Reshaping a two-helix minibinder against LafD

The binding site on LafD, a protein from Photobacterium, is a long helical surface where oily side chains lie among charged ones. A binder has to cover the oily patches while leaving each charge access to water or to a suitable partner.

The target sequence is: MMLNNTQVRQLTVQLNQSYKRKEWQTVRKIDKEIYSMLAELKQQPALAESLRRDILQLKKVHLAAMSACEIEKAHLGQMLAKFQSQREGVSEYQQVEMAGGFIR

The starting binder, 63 residues long, is: MSEEEEFEEWRRLLRKLAKVFDALEEAKRAKEELDDDDGEGKEEKKKKLKRAYKKFERALDEF

Predicted complex (target, then binder):
């Protein structure tokens, strides 16, 4: 299939929606499509140049998706640290009541 | 850097990201199971989330 600006812009919109909705399997699918696109463009430098502006925008959104992954890492890490704290407090038992009945 | 070199760098990055997104999706599902749980099996679900997070962390740190 011949790549065009509309297809690149559609990938960009879909990527932007998917990472913001945390639909990571959709992001993974889009990443595979980007990989295939770049492989095709390797053989078509004139086409790559004509699409350059839209490809750069796609890359910008892709970098934003990667930043969202780092943010999600921080959120999950904070949650796991809270679980670890709650488990240590439970070893001090029910007498402490874990600040109002935290889940074990 | 040439456009071809930029594209190849991006392709290398994309190859590595599959593990990141697979692990992140695993973590998301584990979190959803924990959020939906009304008390049964919480400790095992917390361990599942921790394992998924460690996969996600390792995959992300490879960059």
């Amino acid at each position: 299939m011949m790549l065009n600006n509309t297809q690149v812009r559609q990938l960009t919109v879909q990527l932007n929606q998917s990472y913001k909705r945390k639909e990571w399997q959709t992001v993974r699918k889009i990443d595979k499509e980007i990989y295939s696109m770049l492989a095709e463009l390797k053989q078509q430098p004139a086409l790559a140049e004509s699409l350059r502006r839209d490809i750069l925008q796609l890359k910008k959104v892709h970098l934003a998706a990667m930043s969202a992954c780092e943010i999600e890492k921080a959120h999950l890490g904070q949650m796991l640290a809270k679980f670890q704290s709650q488990r240590e407090g439970v070893s001090e038992y029910q007498q402490v009541e874990m600040a109002g009945g935290f889940i074990r | 850097m040439s456009e071809e070199e930029e594209f190849e760098e991006w392709r290398r990055l994309l190859r590595k990201l599959a593990k990141v997104f697979d692990a992140l999706e695993e973590a998301k599902r584990a979190k959803e199971e924990l959020d939906d749980d009304d008390g049964e099996g919480k400790e095992e679900k917390k361990k599942k989330l921790k394992r998924a997070y460690k996969k996600f962390e390792r995959a992300l740190d490879e960059f």

Every structure and effect described here is computed from a model of the complex rather than measured. Each variant changes the binder and is compared with the reference, the best design so far, which begins as the starting binder. Its changes are carried forward only if it improves on that reference.

The first change is W10L. Binder W10, in the first helix, lies against target I34, L38, L58, K59 and H62 and hydrogen-bonds to H62. The variant is expected to be a weaker binder. Leucine reaches only L38 and K59, so it probably leaves too much of this broad pocket empty.

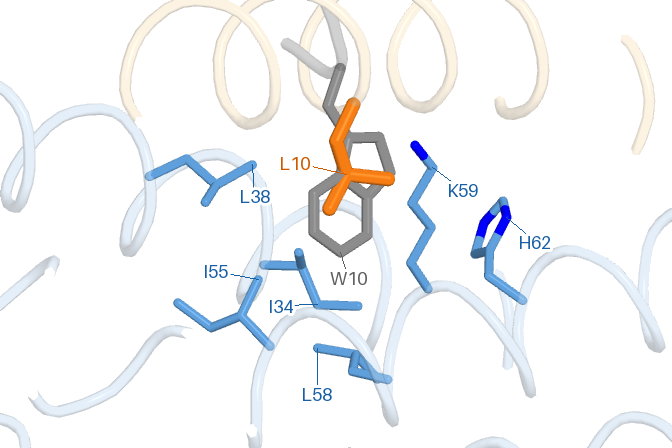
W10L is shown with target I34, L38, K59 and H62, with the old side chain gray, the new one orange and target residues blue. Throughout, dashed lines are the polar contacts of just the one model drawn; the text follows the consensus of the predictions, so the two can differ.

K28L replaces a first-helix lysine that rests on target W24 and hydrogen-bonds to the backbone of target K22. Predicted affinity decreases sharply. The model cannot place this binder reliably, so there are no new contacts to inspect. The site may need lysine's combination of a long hydrocarbon stem and a charged tip.

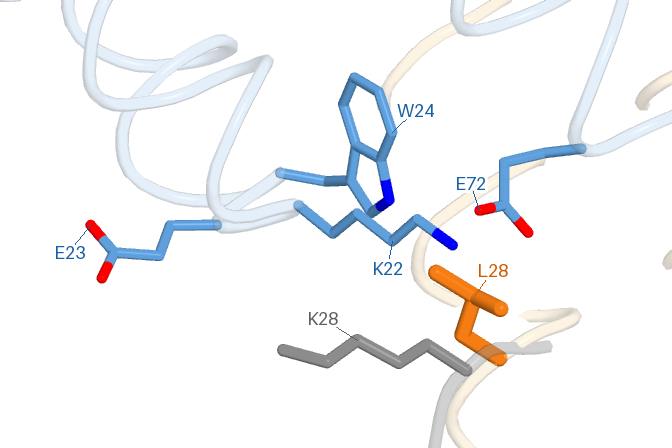
K28L appears beside target K22, E23, W24 and E72.

In the second helix, Y53L alters a tyrosine that spans target K73, L76, G77 and L80. This change is expected to reduce affinity. Leucine retains only L76. Glycine has no side chain, so G77 leaves an open spot on the target helix that a flat ring probably covers better than a short branched group.

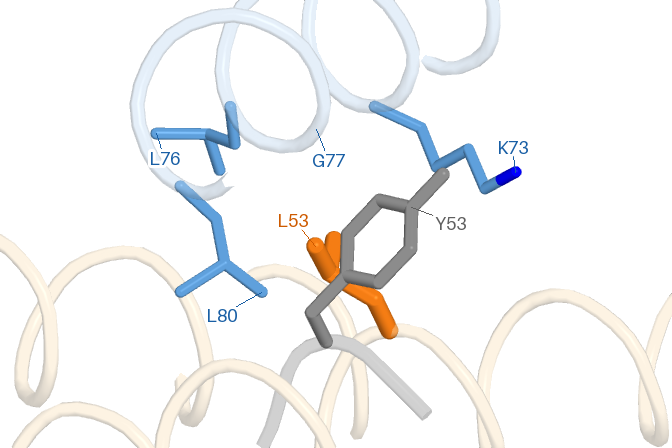
Y53L is drawn with target K73, L76, G77 and L80.

F7E and L14Q come together. Binder F7 sits among target L38, L41, A48 and I55, while binder L14 touches target D31, I34, Y35 and H62. The variant is predicted to bind much more weakly, and no dependable binding arrangement emerges. A charge in the oily surroundings of position 7 is a plausible cause, although the two changes cannot be separated.

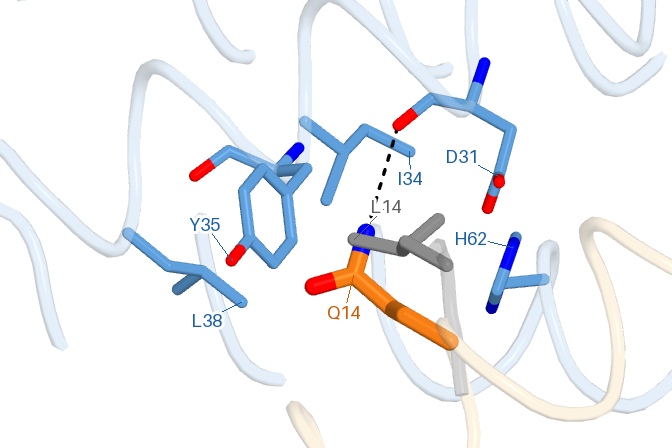
L14Q is shown among target D31, I34, Y35, L38 and H62.

Next come R11S and L49M. Binder R11 hydrogen-bonds to target Y35 and lies along Y35, L38 and A39, near the like charge of K42. Binder L49 touches target L80. Predicted affinity decreases. Serine contacts only Y35, and methionine shifts to L76. Losing arginine's reach may outweigh any relief of repulsion, but the methionine could also contribute.

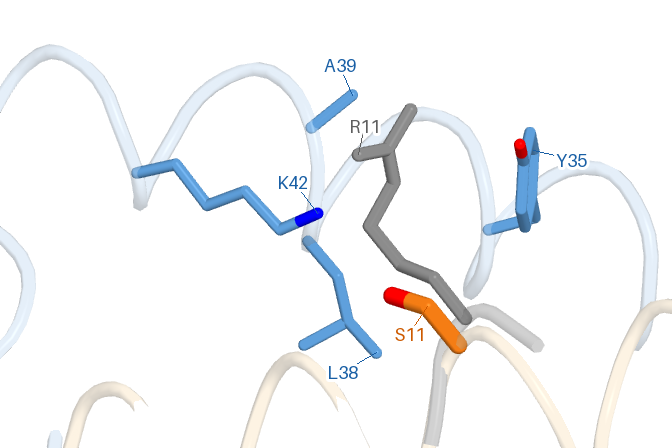
R11S is pictured with target Y35, L38, A39 and K42.

L24Y, E57T and L60F involve both helices. Binder L24 contacts target W24, C69 and E72, binder E57 touches target K73, and binder L60 meets target E70 and K73. The result is expected to be a far weaker binder. Yet tyrosine trades C69 for L76 and hydrogen-bonds to E72, threonine keeps K73, and phenylalanine adds C69. Nearby, binder F21, D22 and K28 each lose a contact, so the larger rings may disturb the surrounding fit.

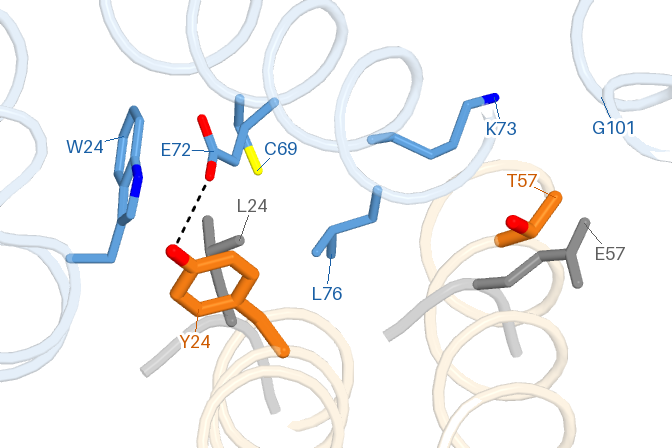
L24Y and E57T are shown with target W24, C69, E72, K73 and L76.

Another variant combines W10V, E25F and E57W. Binder W10 occupies the pocket beside target L38 and H62, while binder E25 and E57 touch target Q25 and K73, respectively. Together the changes are expected to reduce affinity greatly, and the model settles on no trustworthy complex. Valine probably underfills the pocket, as leucine seemed to, though either new ring may add to the loss.

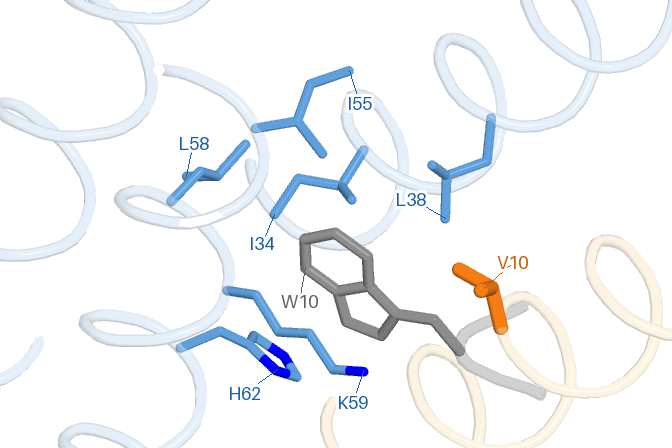
W10V is shown near target I34, L38, K59 and H62, with the variant laid onto the earlier design's pose.

E8A, L13W and K46L follow. Binder E8 forms a salt bridge, a close pairing of opposite charges, with target K42. Binder L13 touches target M66, and binder K46 touches target F83. Predicted affinity stays about the same. Alanine makes no lasting contact, tryptophan adds K59 and L63, and leucine adds L80. Gains and losses may cancel, or these contacts may count for little.

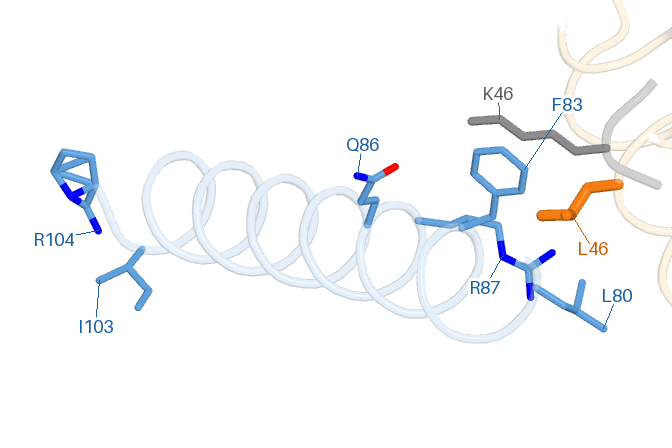
K46L is drawn with target L80, F83, Q86 and R87.

E3R, A18G and E57L are tried together. Binder E3 lies near the like-charged target E49, binder A18 only grazes target R28, and binder E57 touches target K73. The variant is expected to bind about as tightly as the reference. Arginine forms a salt bridge with E49, while glycine and leucine keep the old contacts. A bridge near the end of a helix may earn little, since water competes for both charges.

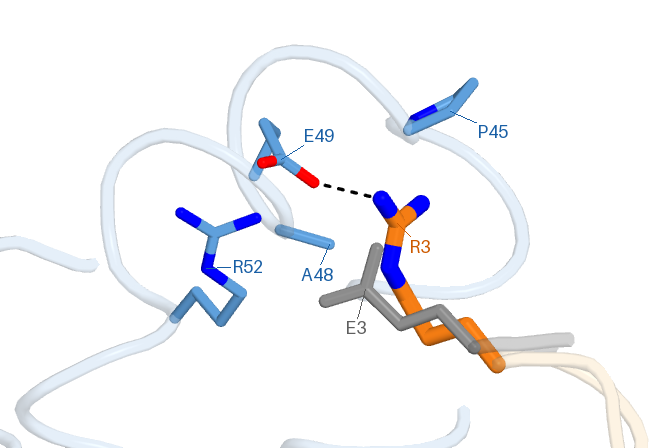
E3R appears with target P45, A48, E49 and R52.

R11Y and K50Q replace the binder arginine lying along target Y35, L38 and A39 and a lysine resting on target L80. Predicted affinity decreases steeply. Tyrosine keeps all three neighbors but lacks the hydrogen bond to Y35, and binder R15 loses its own bond to that residue. Glutamine only brushes L80 and Q84. These modest differences do not fully explain so large a drop.

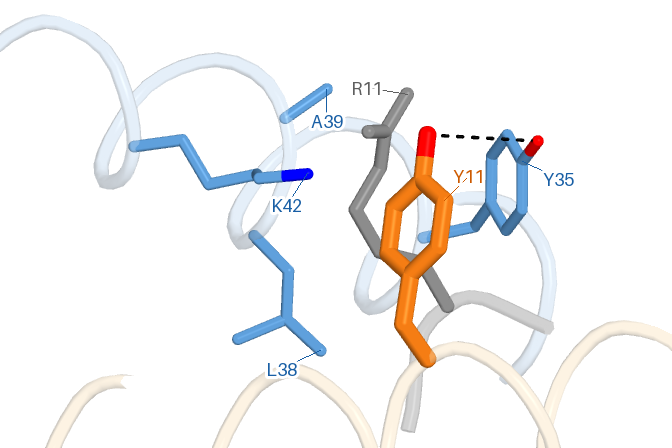
R11Y is shown beside target Y35, L38, A39 and K42.

K46E and D61E both fall in the second helix, where binder K46 touches target F83 and binder D61 forms a salt bridge with target K73. The pair is expected to leave affinity essentially unchanged. E46 keeps F83 and pairs with target R87, while E61 has no consistent partner. One salt bridge may simply substitute for the other.

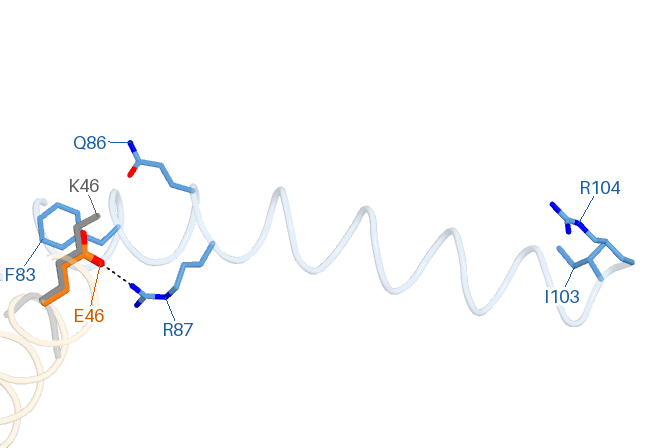
K46E is pictured with target F83, Q86 and R87.

The next variant carries E6F, W10F and E25I. Binder E6 has no regular contact with the target, W10 fills the pocket beside target L38 and H62, and E25 touches target Q25. It is predicted to bind more tightly and becomes the reference, so all three changes are carried forward. F6 covers target I55 and L56, F10 meets I34, L38, I55 and K59, and I25 adds W24. Binder E9 also gains a salt bridge with target K59.

Wider coverage of oily surface is the likely reason, though no single change can take the credit. In this setting, the hydrogen bonds from binder W10 to target H62 and from binder K28 to target K22 are both lost, so neither appears essential.

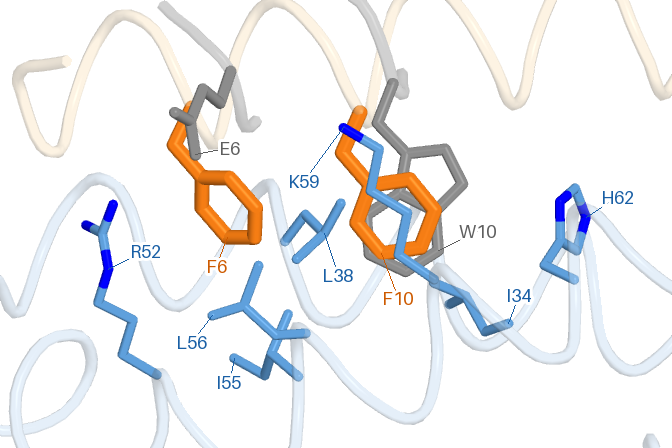
W10F and E6F are shown with target I34, L38, I55, L56, K59 and H62.

D22L replaces a first-helix aspartate that lies against target R28 and forms a salt bridge with it. This variant is expected to be a much weaker binder. Leucine finds no stable contact, and the binder docks in a different way. The charge pair probably helps hold the helix in position, a job an oily side chain cannot do against arginine.

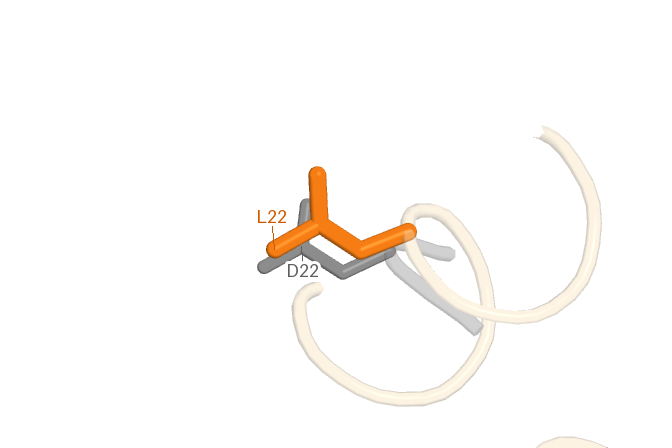
D22L is shown with the old binder laid onto the new pose, and no target residue is close enough to be drawn.

F7D changes the binder ring that now contacts target L38, A48 and I55. Predicted affinity decreases. Aspartate forms a salt bridge with target R52 but gives up all three nonpolar contacts. The bridge apparently does not repay the uncovered surface, which fits the earlier variant containing F7E.

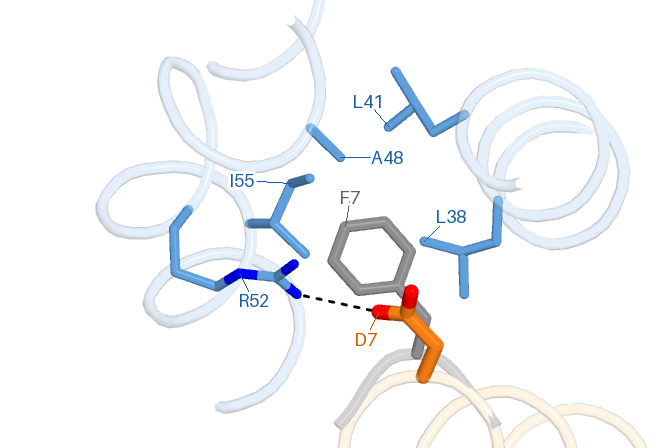
F7D is drawn among target L38, L41, A48, R52 and I55.

L14R alters the binder leucine touching target D31, I34, Y35 and H62. No appreciable change in affinity is predicted. Arginine keeps those neighbors and adds a salt bridge with D31, but binder R11 and R15 lose their contacts with target Y35. That rearrangement may offset the new bridge.

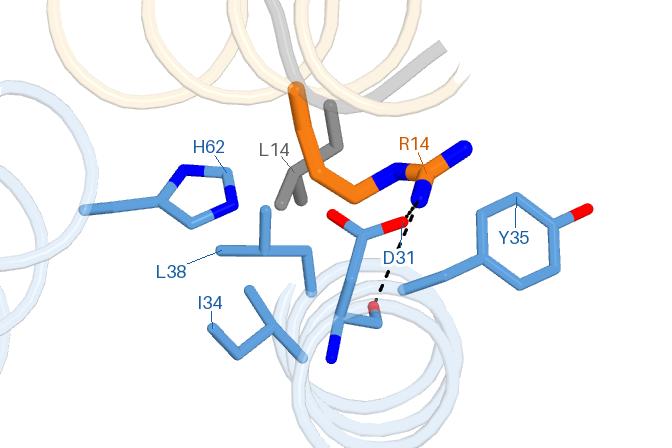
L14R appears among target D31, I34, Y35, L38 and H62.

L14A changes the same leucine, with the same target neighbors. It is expected to enhance affinity and is carried into the new reference. Alanine touches only Y35, but binder L13 gains target H62, binder I25 gains target R28, and the backbone of binder A18 hydrogen-bonds to target D31. A small side chain probably lets the helix settle closer, a benefit that leucine, glutamine and arginine would be too large to offer.

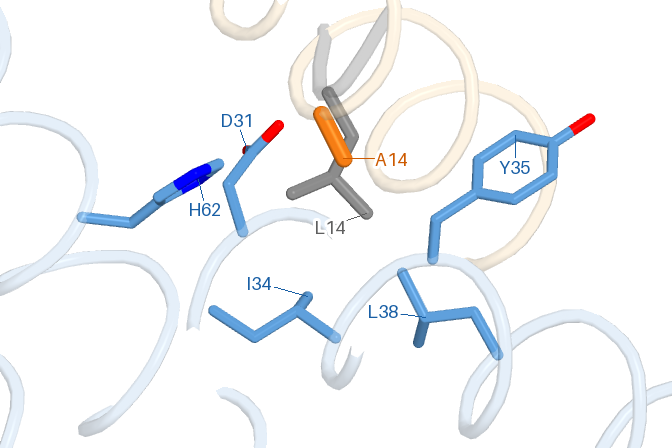
L14A is shown with target D31, I34, Y35, L38 and H62.

M1Y and E57D come next. Binder M1, at the chain's start, only skims target R52, and binder E57 rests on target K73. The variant is predicted to bind more weakly. Tyrosine makes no persistent contact, aspartate gains a salt bridge with K73, and binder L60 loses target C69. The shorter acid might shift the second helix, but the contacts give no clear explanation.

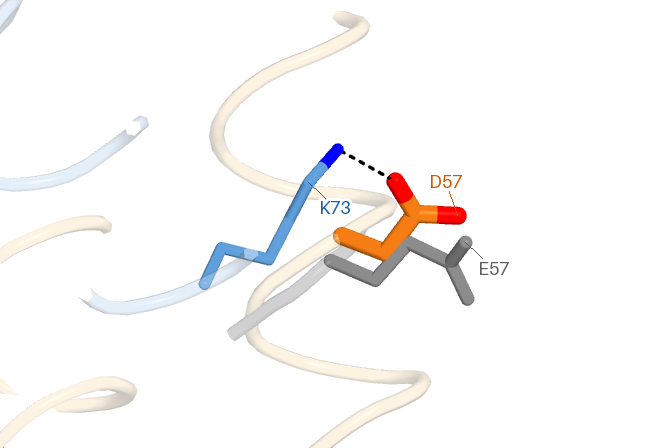
E57D is pictured beside target K73.

R15E and F63V affect a first-helix arginine touching target Y35 and the binder's terminal phenylalanine, which touches target M66. Predicted affinity increases, and the reference takes on both changes. Each new residue keeps its predecessor's partner, so the contacts do not explain the gain. Glutamate might suit the many positive charges nearby, but its effect is not isolated from valine's.

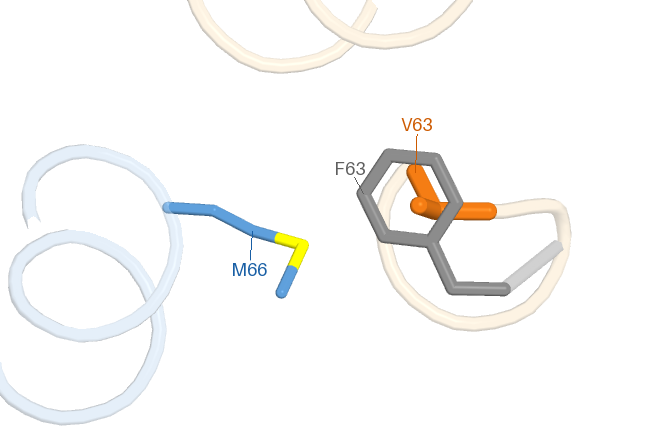
F63V is drawn beside target M66.

L17V and L60P change a leucine in each helix. Binder L17 contacts target H62 and M66, and binder L60 contacts target C69, E70 and K73. The pair is expected to reduce affinity severely. Valine keeps both partners, but proline has no steady contact. Binder V63 also loses target M66, and the bond from binder A18 to target D31 disappears. Proline lacks the backbone hydrogen a helix needs and probably distorts this end of the binder, although valine also favors helices less than leucine does.

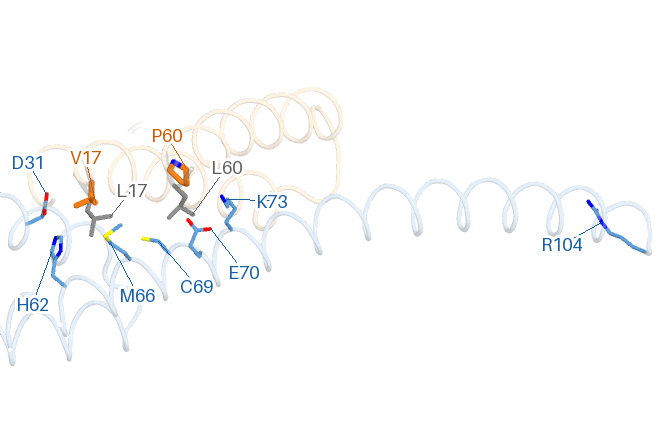
L17V and L60P are shown with target H62, M66, C69, E70 and K73.

The best design carries E6F, W10F, L14A, R15E, E25I and F63V, and it is predicted to bind far more tightly than the starting binder, with a confidently modelled interface.

Its sequence is: MSEEEFFEEFRRLAEKLAKVFDALIEAKRAKEELDDDDGEGKEEKKKKLKRAYKKFERALDEV

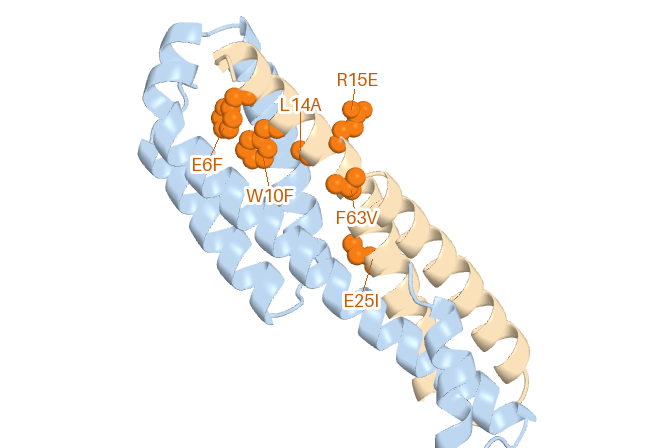
The whole final complex shows the target in pale blue and the binder in pale orange, with side chains that differ from the start as orange spheres.

Against this target, the predictions favor aromatic rings at binder positions 7 and 10, probably helped by another at 6, covering the patch around target I34, L38, I55 and L56. They favor a small alanine at binder position 14 and a tyrosine at 53, lying across target K73, L76, G77 and L80. The charged binder residues best supported are D22, paired with target R28, and K28, which pairs with target E72 in the final design. Arginine at binder position 11 and leucines at 17, 24 and 60 also look worth keeping, though they were changed only in combinations.

The predictions argue against acids at binder position 7, smaller aliphatic side chains at 10 or 53, leucine at 22 or 28, and probably proline at 60. No variant whose changed residue formed a new salt bridge improved on its reference. The models favor well-fitted cover of the oily patches, with the charges near target R28 and E72 preserved.